A minibinder for a Bacillales phage protein

The surface covered by the binder was a short, largely hydrophobic stretch of helix and its neighbouring loops, together with the acidic end of the chain. The target was a phage protein from Bacillales, possibly a single domain of it. All structures and binding effects described here came from computation, not measurement.

Target sequence: MAVAELIGGLLEGILMSFPSKKNRTINNKFRLLRKESWYKEKYSALIQMNHSVRGFVEQTEIENILKDPEATKKFQIEFEKVLKKEDL

Starting binder, 70 residues: SMTPADLFHKKLIKGLVRLQKKGTSNKSLIEMLKKARAKVAKYVDKSEEAKKIYQTLTDAINILKEDENN

Structure prediction before any mutation:
């Protein structure tokens, strides 16, 4: 039995009843944010594990916001408020 | 209403981010996390809380590794 198969079994017992479509969507939003230099250079990749940060990003249409510089600036302001509240 | 594993998750992420801000390298964090994970591994078959803690540590390690490669 491969080590990867054993690790996968532990993940199933904890995470998966199903990696939901919702989790894949949220993870993709963080992938997009991490491609932005203003995000990658300033913020730890670990903040995506915080449940409040995940919830905020989930509610945000990141895919559309990043195409609009003004919407991006407004997102940055609100994102900083979430990080401050979470002491990140 | 937070379980011990949930509290561990929240505190671990906050602590790791603080260490990064103080200049701790991803390599050092990964080594620390691997040592903690090895200690928890003994209890994974016996405790659902240990399984959750193990997964949190694994997720953090994987994120830090991916961050190093980018």
């Amino acid at each position: 039995m491969a080590v990867a198969e054993l690790i996968g079994g532990l993940l199933e017992g904890i995470l998966m009843s199903f990696p939901s479509k919702k989790n894949r969507t949220i993870n993709n939003k963080f992938r997009l944010l991490r491609k932005e230099s203003w995000y990658k250079e300033k913020y730890s990749a670990l903040i995506q594990m915080n449940h409040s940060v995940r919830g905020f990003v989930e509610q945000t249409e990141i895919e559309n916001i990043l195409k609009d510089p003004e919407a991006t600036k407004k997102f940055q302001i609100e994102f900083e408020k979430v990080l401050k509240k979470e002491d990140l | 209403s937070m379980t011990p594993a949930d509290l561990f998750h929240k505190k671990l992420i906050k602590g790791l981010v603080r260490l990064q801000k103080k200049g701790t390298s991803n390599k050092s964090l990964i080594e620390m996390l691997k040592k903690a994970r090895a200690k928890v591994a003994k209890y994974v078959d016996k405790s659902e809380e240990a399984k959750k803690i193990y997964q949190t540590l694994t997720d953090a390690i994987n994120i830090l590794k991916e961050d190093e490669n980018n």

The binder used its first and third helices. Its Ile13, Leu16, Ala60, Ile63 and Leu64 gathered around target Leu46 and Met49, while its Arg18 formed a salt bridge with target Asp87. Every mutation below was in the binder, and each trial started from the best design so far.

The first trial combined Gln55→Arg and Asp67→Leu. Gln55 had no lasting contact, and Asp67 rested against target Ala45. Of the two designs, the predicted better binder was the starting one. The variant could not be placed reliably on the target, so its contacts offered no explanation.

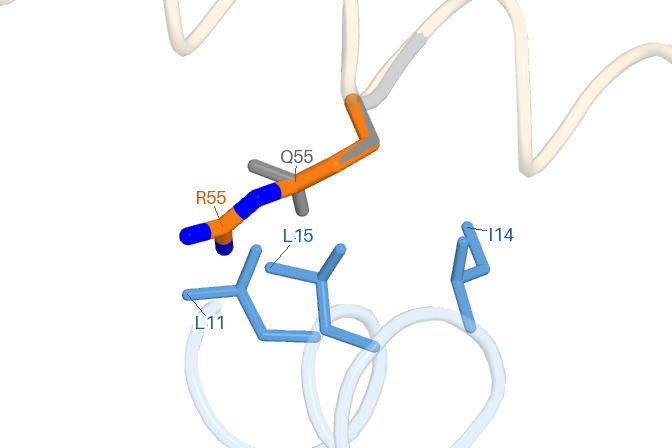
Gln55→Arg overlaid on the earlier pose near target Leu11, Ile14 and Leu15, with the old side chain gray, the new one orange and target residues blue. These views use one predicted model apiece and draw its polar contacts as dashes; the text counts only contacts that most of the models share.

Asp59→Leu and Leu64→Trp replaced residues lying against target Met49 and Leu46, respectively. With these mutations, engagement was expected to be greatly impaired. No dependable binding arrangement emerged. Tryptophan may have been too bulky beside target Leu46, although its effect was not isolated.

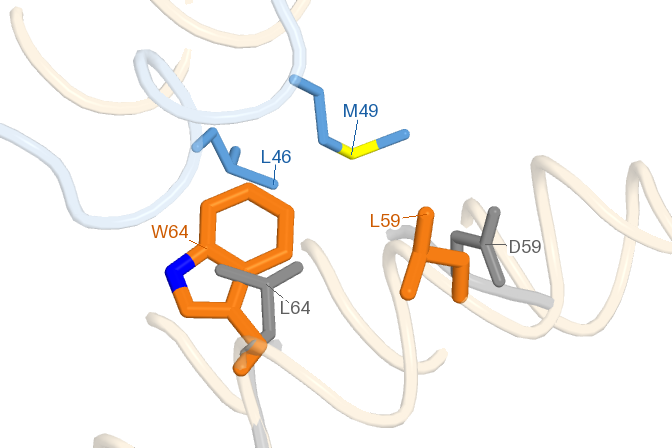
Asp59→Leu and Leu64→Trp overlaid on the earlier pose, with target Leu46 and Met49.

Next came Ile63→Leu and Leu64→Lys. Ile63 spanned target Ala45, Leu46, Gln48 and Met49, and Leu64 shared the contact with Leu46. The predicted result was a large setback, with the binder's placement uncertain. Burying a lysine charge against a hydrocarbon side chain is costly, and even leucine, an isomer of isoleucine, might have fitted differently.

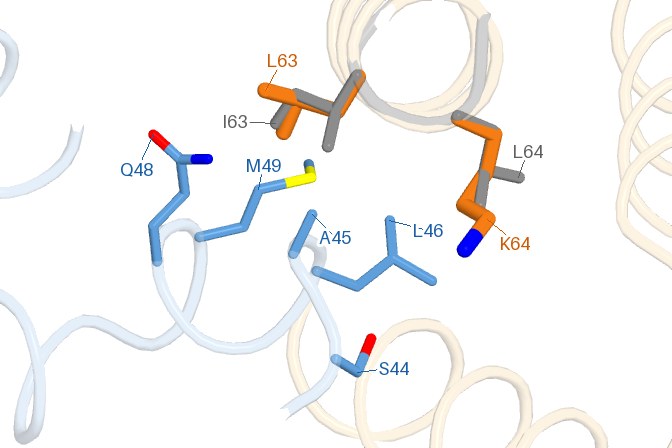
Ile63→Leu and Leu64→Lys overlaid on the earlier pose, with target Ser44, Ala45, Leu46, Gln48 and Met49.

Lys11→Gly and Thr56→Ser altered a residue with no regular target partner and one that grazed target Met49. This variant was predicted to bind much more tightly, and both mutations were carried forward. Gly11 still had no partner and Ser56 still only grazed Met49, so their contacts did not explain the gain.

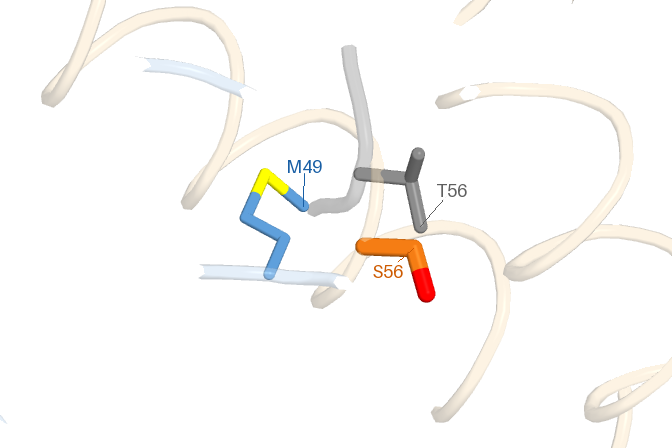
Thr56→Ser beside target Met49.

The following trial paired Glu48→Gln, at a position without a stable contact, with Ile63→Tyr, at the residue spanning target Ala45, Leu46, Gln48 and Met49. The change was computed to reduce affinity sharply. Binder Gln48 remained unengaged. Tyr63 kept the other partners but lost target Leu46, which binder Val17 now touched. A flat aromatic ring probably matched this patch less well than branched isoleucine.

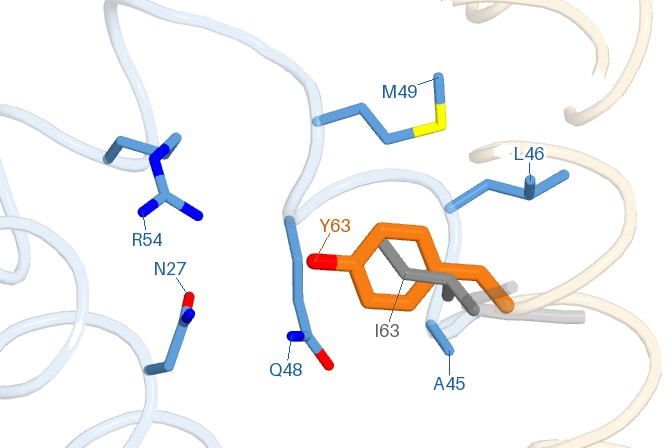
Ile63→Tyr with target Asn27, Ala45, Leu46, Gln48, Met49 and Arg54.

Val17→Lys, Glu48→Pro and Gln55→Lys were tried together. Val17 lay against target Leu88, Glu48 had no partner, and Gln55 by now touched target Ser17. The best design so far was predicted to be much the better binder. The variant's position was unresolved. A charge at position 17, facing a leucine, was one plausible cause.

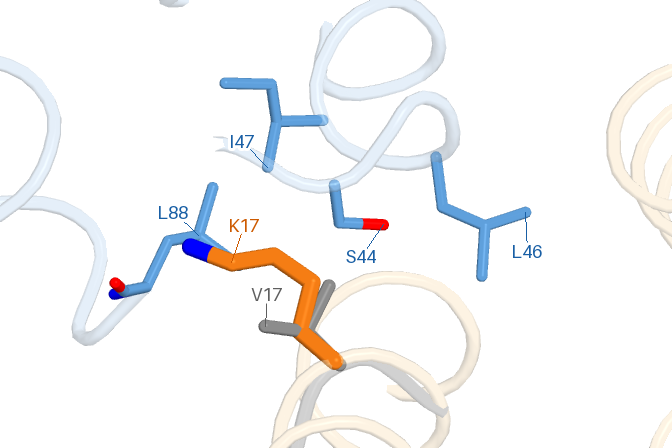
Val17→Lys overlaid on the earlier pose, with target Ser44, Leu46, Ile47 and Leu88.

Ile13→Ala shortened a side chain touching target Met49, and Glu66→Met replaced an unengaged one. The pair was expected to impair engagement severely. Ala13 still reached Met49, Met66 met target Arg34, and binder Gln20 gained target Leu46. However, the binder shifted, and its Val17 and Lys21 both lost target Leu88. Isoleucine's bulk may have helped keep the first helix seated.

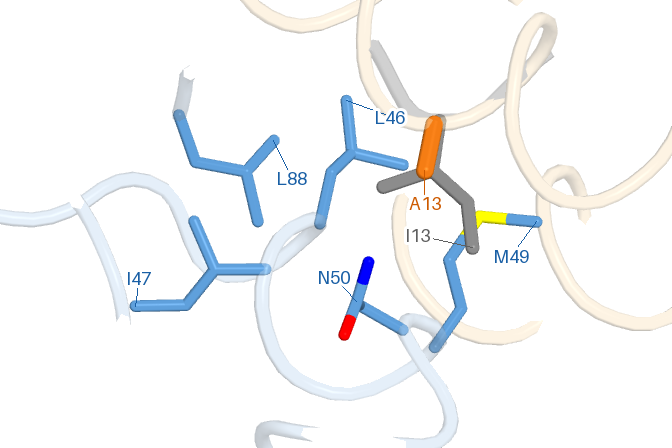
Ile13→Ala with target Leu46, Ile47, Met49, Asn50 and Leu88.

Another trial combined His9→Asn, Val17→Phe and Gln55→Asn. His9 hydrogen-bonded to the backbone of target Met49 and lay against Met49 and His51. Val17 touched target Leu88, and Gln55 target Ser17. In the prediction this was a major setback, and no credible complex was obtained. Losing the histidine ring or crowding position 17 could each have contributed.

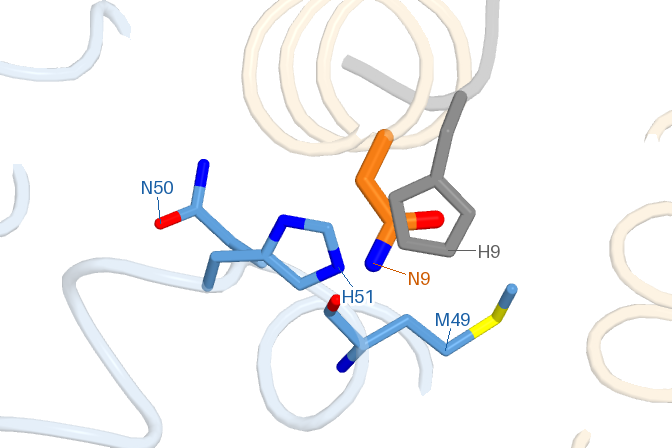
His9→Asn overlaid on the earlier pose, with target Met49, Asn50 and His51.

Lys10→Pro, Arg18→Tyr and Glu48→Phe replaced residues salt-bridged to target Glu86 and Asp87, respectively, and the unengaged Glu48. The variant was predicted to bind far more loosely. Pro10 and Tyr18 held no partners, while Phe48 reached target Gly9. That contact apparently could not make up for the lost charge pairing, and proline may also have distorted the first helix.

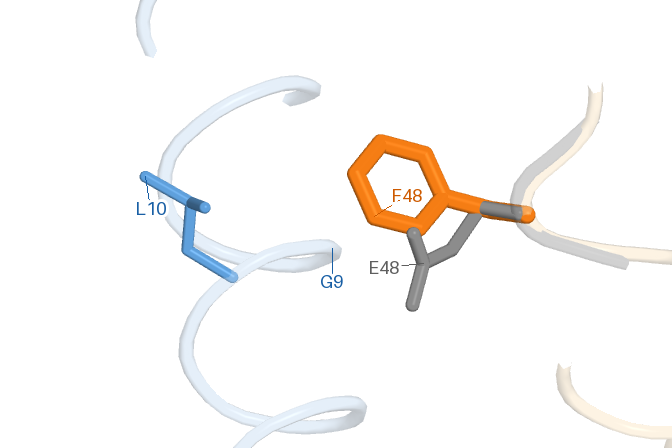
Glu48→Phe near target Gly9 and Leu10, with the old binder overlaid on the new pose.

Lys10→Ala and Lys14→Met changed the lysine paired with target Glu86 and the one resting against target Asp87. The modelled effect was a large fall in affinity. Met14 kept its contact, but Ala10 made none. As in the previous trial, the result suggested that the target's acidic end favored positive charge opposite it.

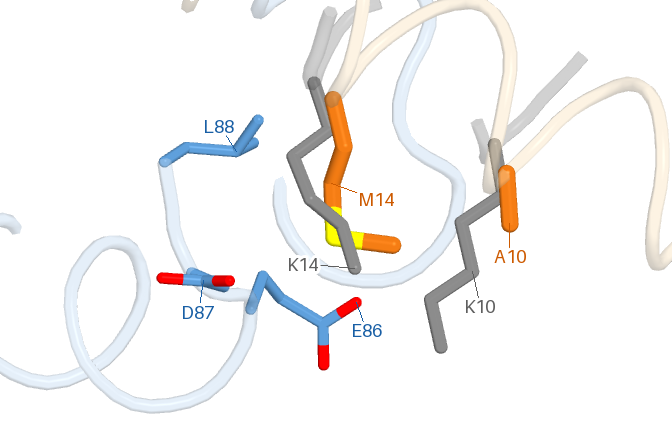
Lys14→Met and Lys10→Ala with target Glu86, Asp87 and Leu88.

Leu16→Glu came with Glu66→Lys. Leu16 helped cover target Leu46, whereas Glu66 had no consistent partner. Between this variant and the best design so far, the prediction strongly favored the latter. The variant could not be positioned with confidence, perhaps because a carboxylate beside Leu46 would have to give up water without gaining a polar partner.

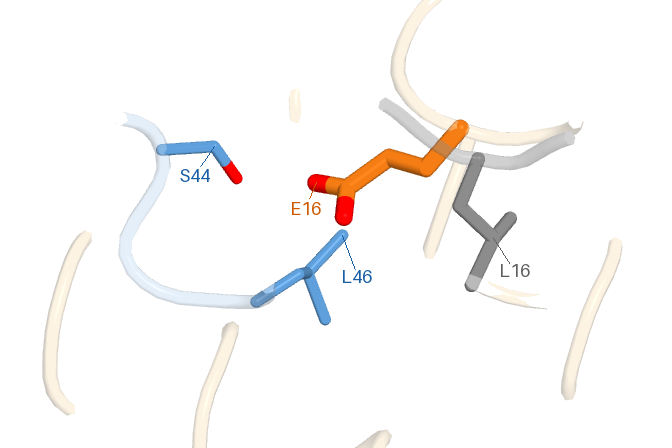
Leu16→Glu overlaid on the earlier pose, with target Ser44 and Leu46.

Ile13→Pro and Gln20→Met replaced a contact with target Met49 and a hydrogen bond to target Ser44. Engagement was expected to suffer greatly, and no reliable arrangement was found. Proline lacks the backbone NH that a helix needs midway along its length, and methionine is a poor hydrogen-bond partner, so either could have been responsible.

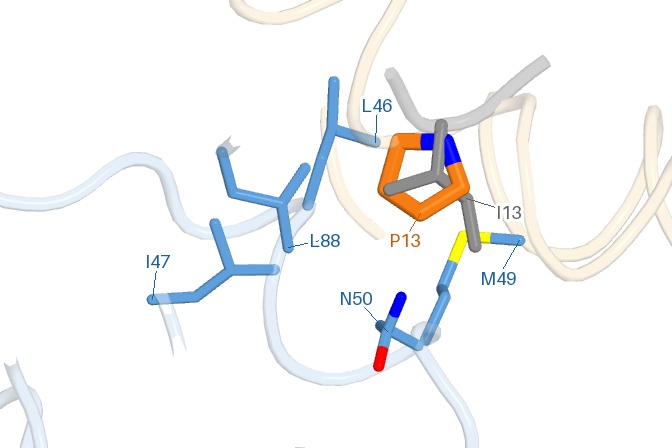
Ile13→Pro overlaid on the earlier pose, with target Leu46, Ile47, Met49, Asn50 and Leu88.

Met32→Lys and Glu49→Leu, in the second and third helices, changed residues with no persistent target contact. The computed result was an improvement, and both were kept. The binder shifted on the target, yet neither new side chain found a lasting partner. Their contacts left the gain unexplained.

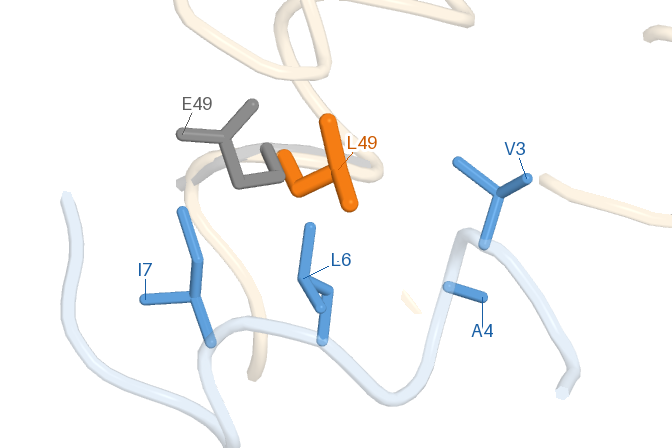
Glu49→Leu near target Val3, Ala4, Leu6 and Ile7, with the old binder overlaid on the new pose.

Gln20→Glu, Lys21→Arg and Glu48→Pro followed. Gln20 hydrogen-bonded to target Ser44 and Lys21 to the backbone of target Leu88, while Glu48 now brushed target Glu12. The variant was predicted to bind more tightly and became the best design so far. Glu20 and Arg21 preserved those hydrogen bonds, and Glu20 also lay against target Leu46. The binder shifted, and its Asp67 gained a salt bridge to target Arg34. Pro48 had no partner but may have relieved repulsion from target Glu12. No mutation could be credited alone, though Pro48's presence here suggested that the lysines at 17 and 55 mattered more in its earlier trial.

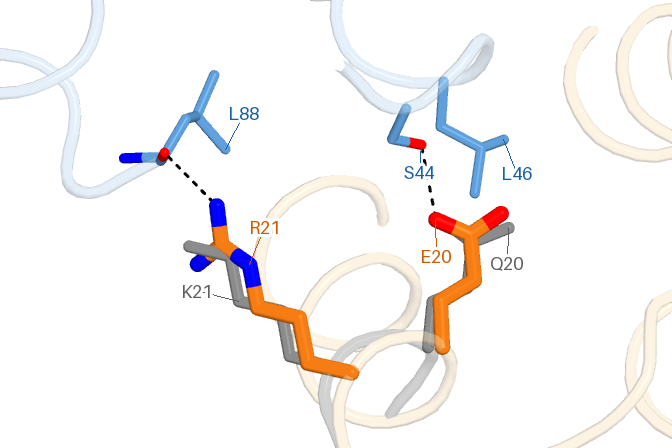
Gln20→Glu and Lys21→Arg with target Ser44, Leu46 and Leu88.

Asp6→Glu, Lys34→Glu and Glu68→Leu involved one faint contact, between Asp6 and target His51, and two unengaged positions. The combination was computed to be strongly affinity-reducing. None of the new residues held a partner, and binder Glu20 lost target Leu46. These small differences did not account for so large an effect.

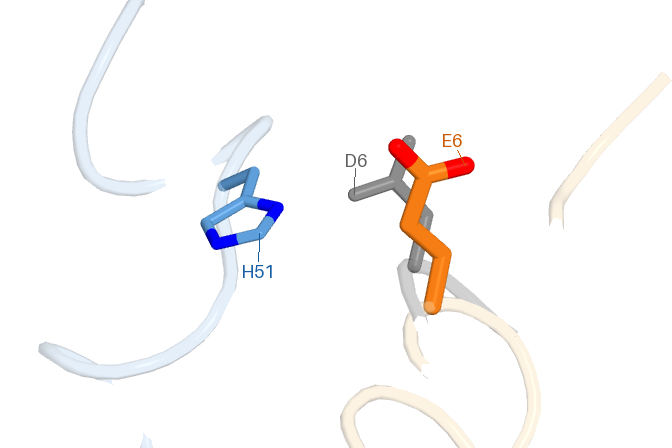
Asp6→Glu beside target His51.

His9→Trp and Arg21→Tyr replaced the residues bonded to the backbones of target Met49 and Leu88, respectively. The best design so far was the better predicted binder by a wide margin. Trp9 retained histidine's contacts, but Tyr21 left Leu88 for target Tyr43 and Ser44, bonding to the serine's backbone. The binder moved, bringing its Val17 against target Ser44, Leu46 and Ile47. Meanwhile its Ile13 lost target Asn50, and its Glu20 and Ile63 lost target Leu46. The new contacts probably came at the expense of a better fit.

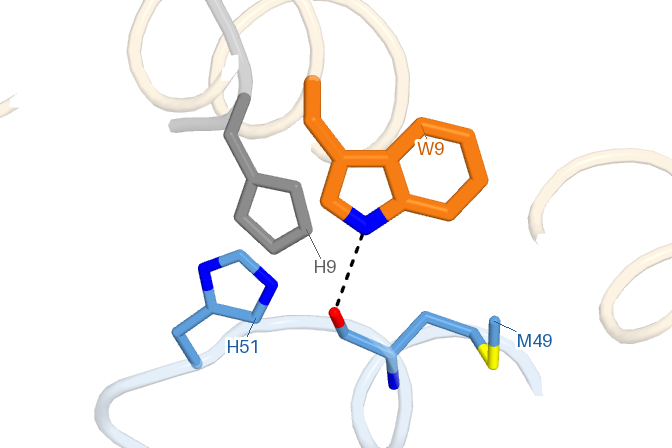
His9→Trp with target Met49 and His51.

Asp6→Thr, Lys14→Tyr and Asp59→Leu changed residues that by then touched the target only lightly: Asp6 at target His51, Lys14 at target Glu86, Asp87 and Leu88, and Asp59 at target Met49. Engagement was expected to be impaired. Tyr14 settled against target Asp87 and Leu59 against target Met16 and Met49, while Thr6 had no partner and binder Glu20 lost target Leu46. Removing positive charge near the acidic end may have outweighed the added packing.

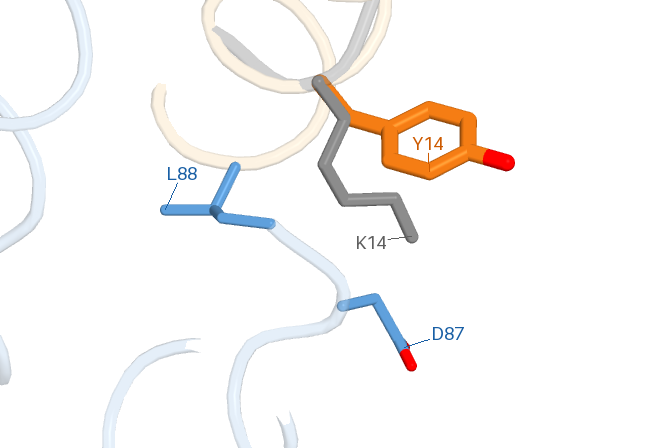
Lys14→Tyr near target Asp87 and Leu88, with the old binder overlaid on the new pose.

Val17→Phe was paired with Asp59→Ser. Val17 skimmed target Ser44, Leu46, Ile47 and Leu88, and Asp59 skimmed target Met49. The prediction was a large setback, with no trustworthy placement. Both variants carrying Phe17 behaved this way, suggesting little room for a ring there, although every variant lacking Asp59 had also fared worse.

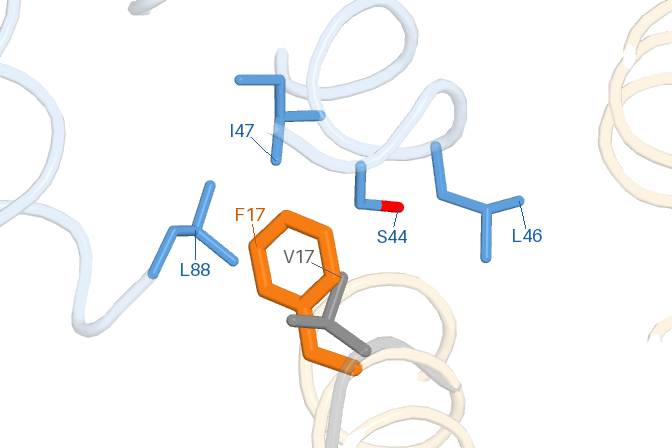
Val17→Phe overlaid on the earlier pose, with target Ser44, Leu46, Ile47 and Leu88.

The best design overall carried Lys11→Gly, Gln20→Glu, Lys21→Arg, Met32→Lys, Glu48→Pro, Glu49→Leu and Thr56→Ser. It was predicted to bind far better than the start, and its interface was modelled with confidence.

Final binder: SMTPADLFHKGLIKGLVRLERKGTSNKSLIEKLKKARAKVAKYVDKSPLAKKIYQSLTDAINILKEDENN

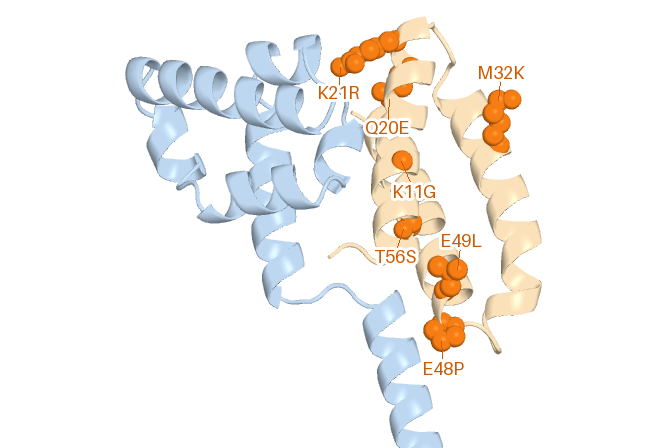
The whole final complex, with the target pale blue, the binder pale orange and side chains that differ from the start as orange spheres.

The predictions favored close aliphatic packing around target Leu46 and Met49, supplied by binder Ile13, Leu16, Ala60, Ile63 and Leu64, with a compact valine nearby at 17. Around that core they favored hydrogen bonds from binder His9 to the target Met49 backbone, Glu20 to target Ser44, and Arg21 to the target Leu88 backbone. Complementary charges completed the site, with binder Lys10 and Arg18 facing target Glu86 and Asp87, and binder Asp67 facing target Arg34. At the margins, binder Lys51 touched target Met16 and the backbone of binder Asn70 bonded to target Lys40.

The predictions disfavored variants with charges or large rings in the hydrophobic core, proline within the first helix, or less positive charge opposite the target's acidic end. Extra contacts alone did not ensure better predicted binding. Because every trial combined mutations, these preferences for individual positions remained inferences.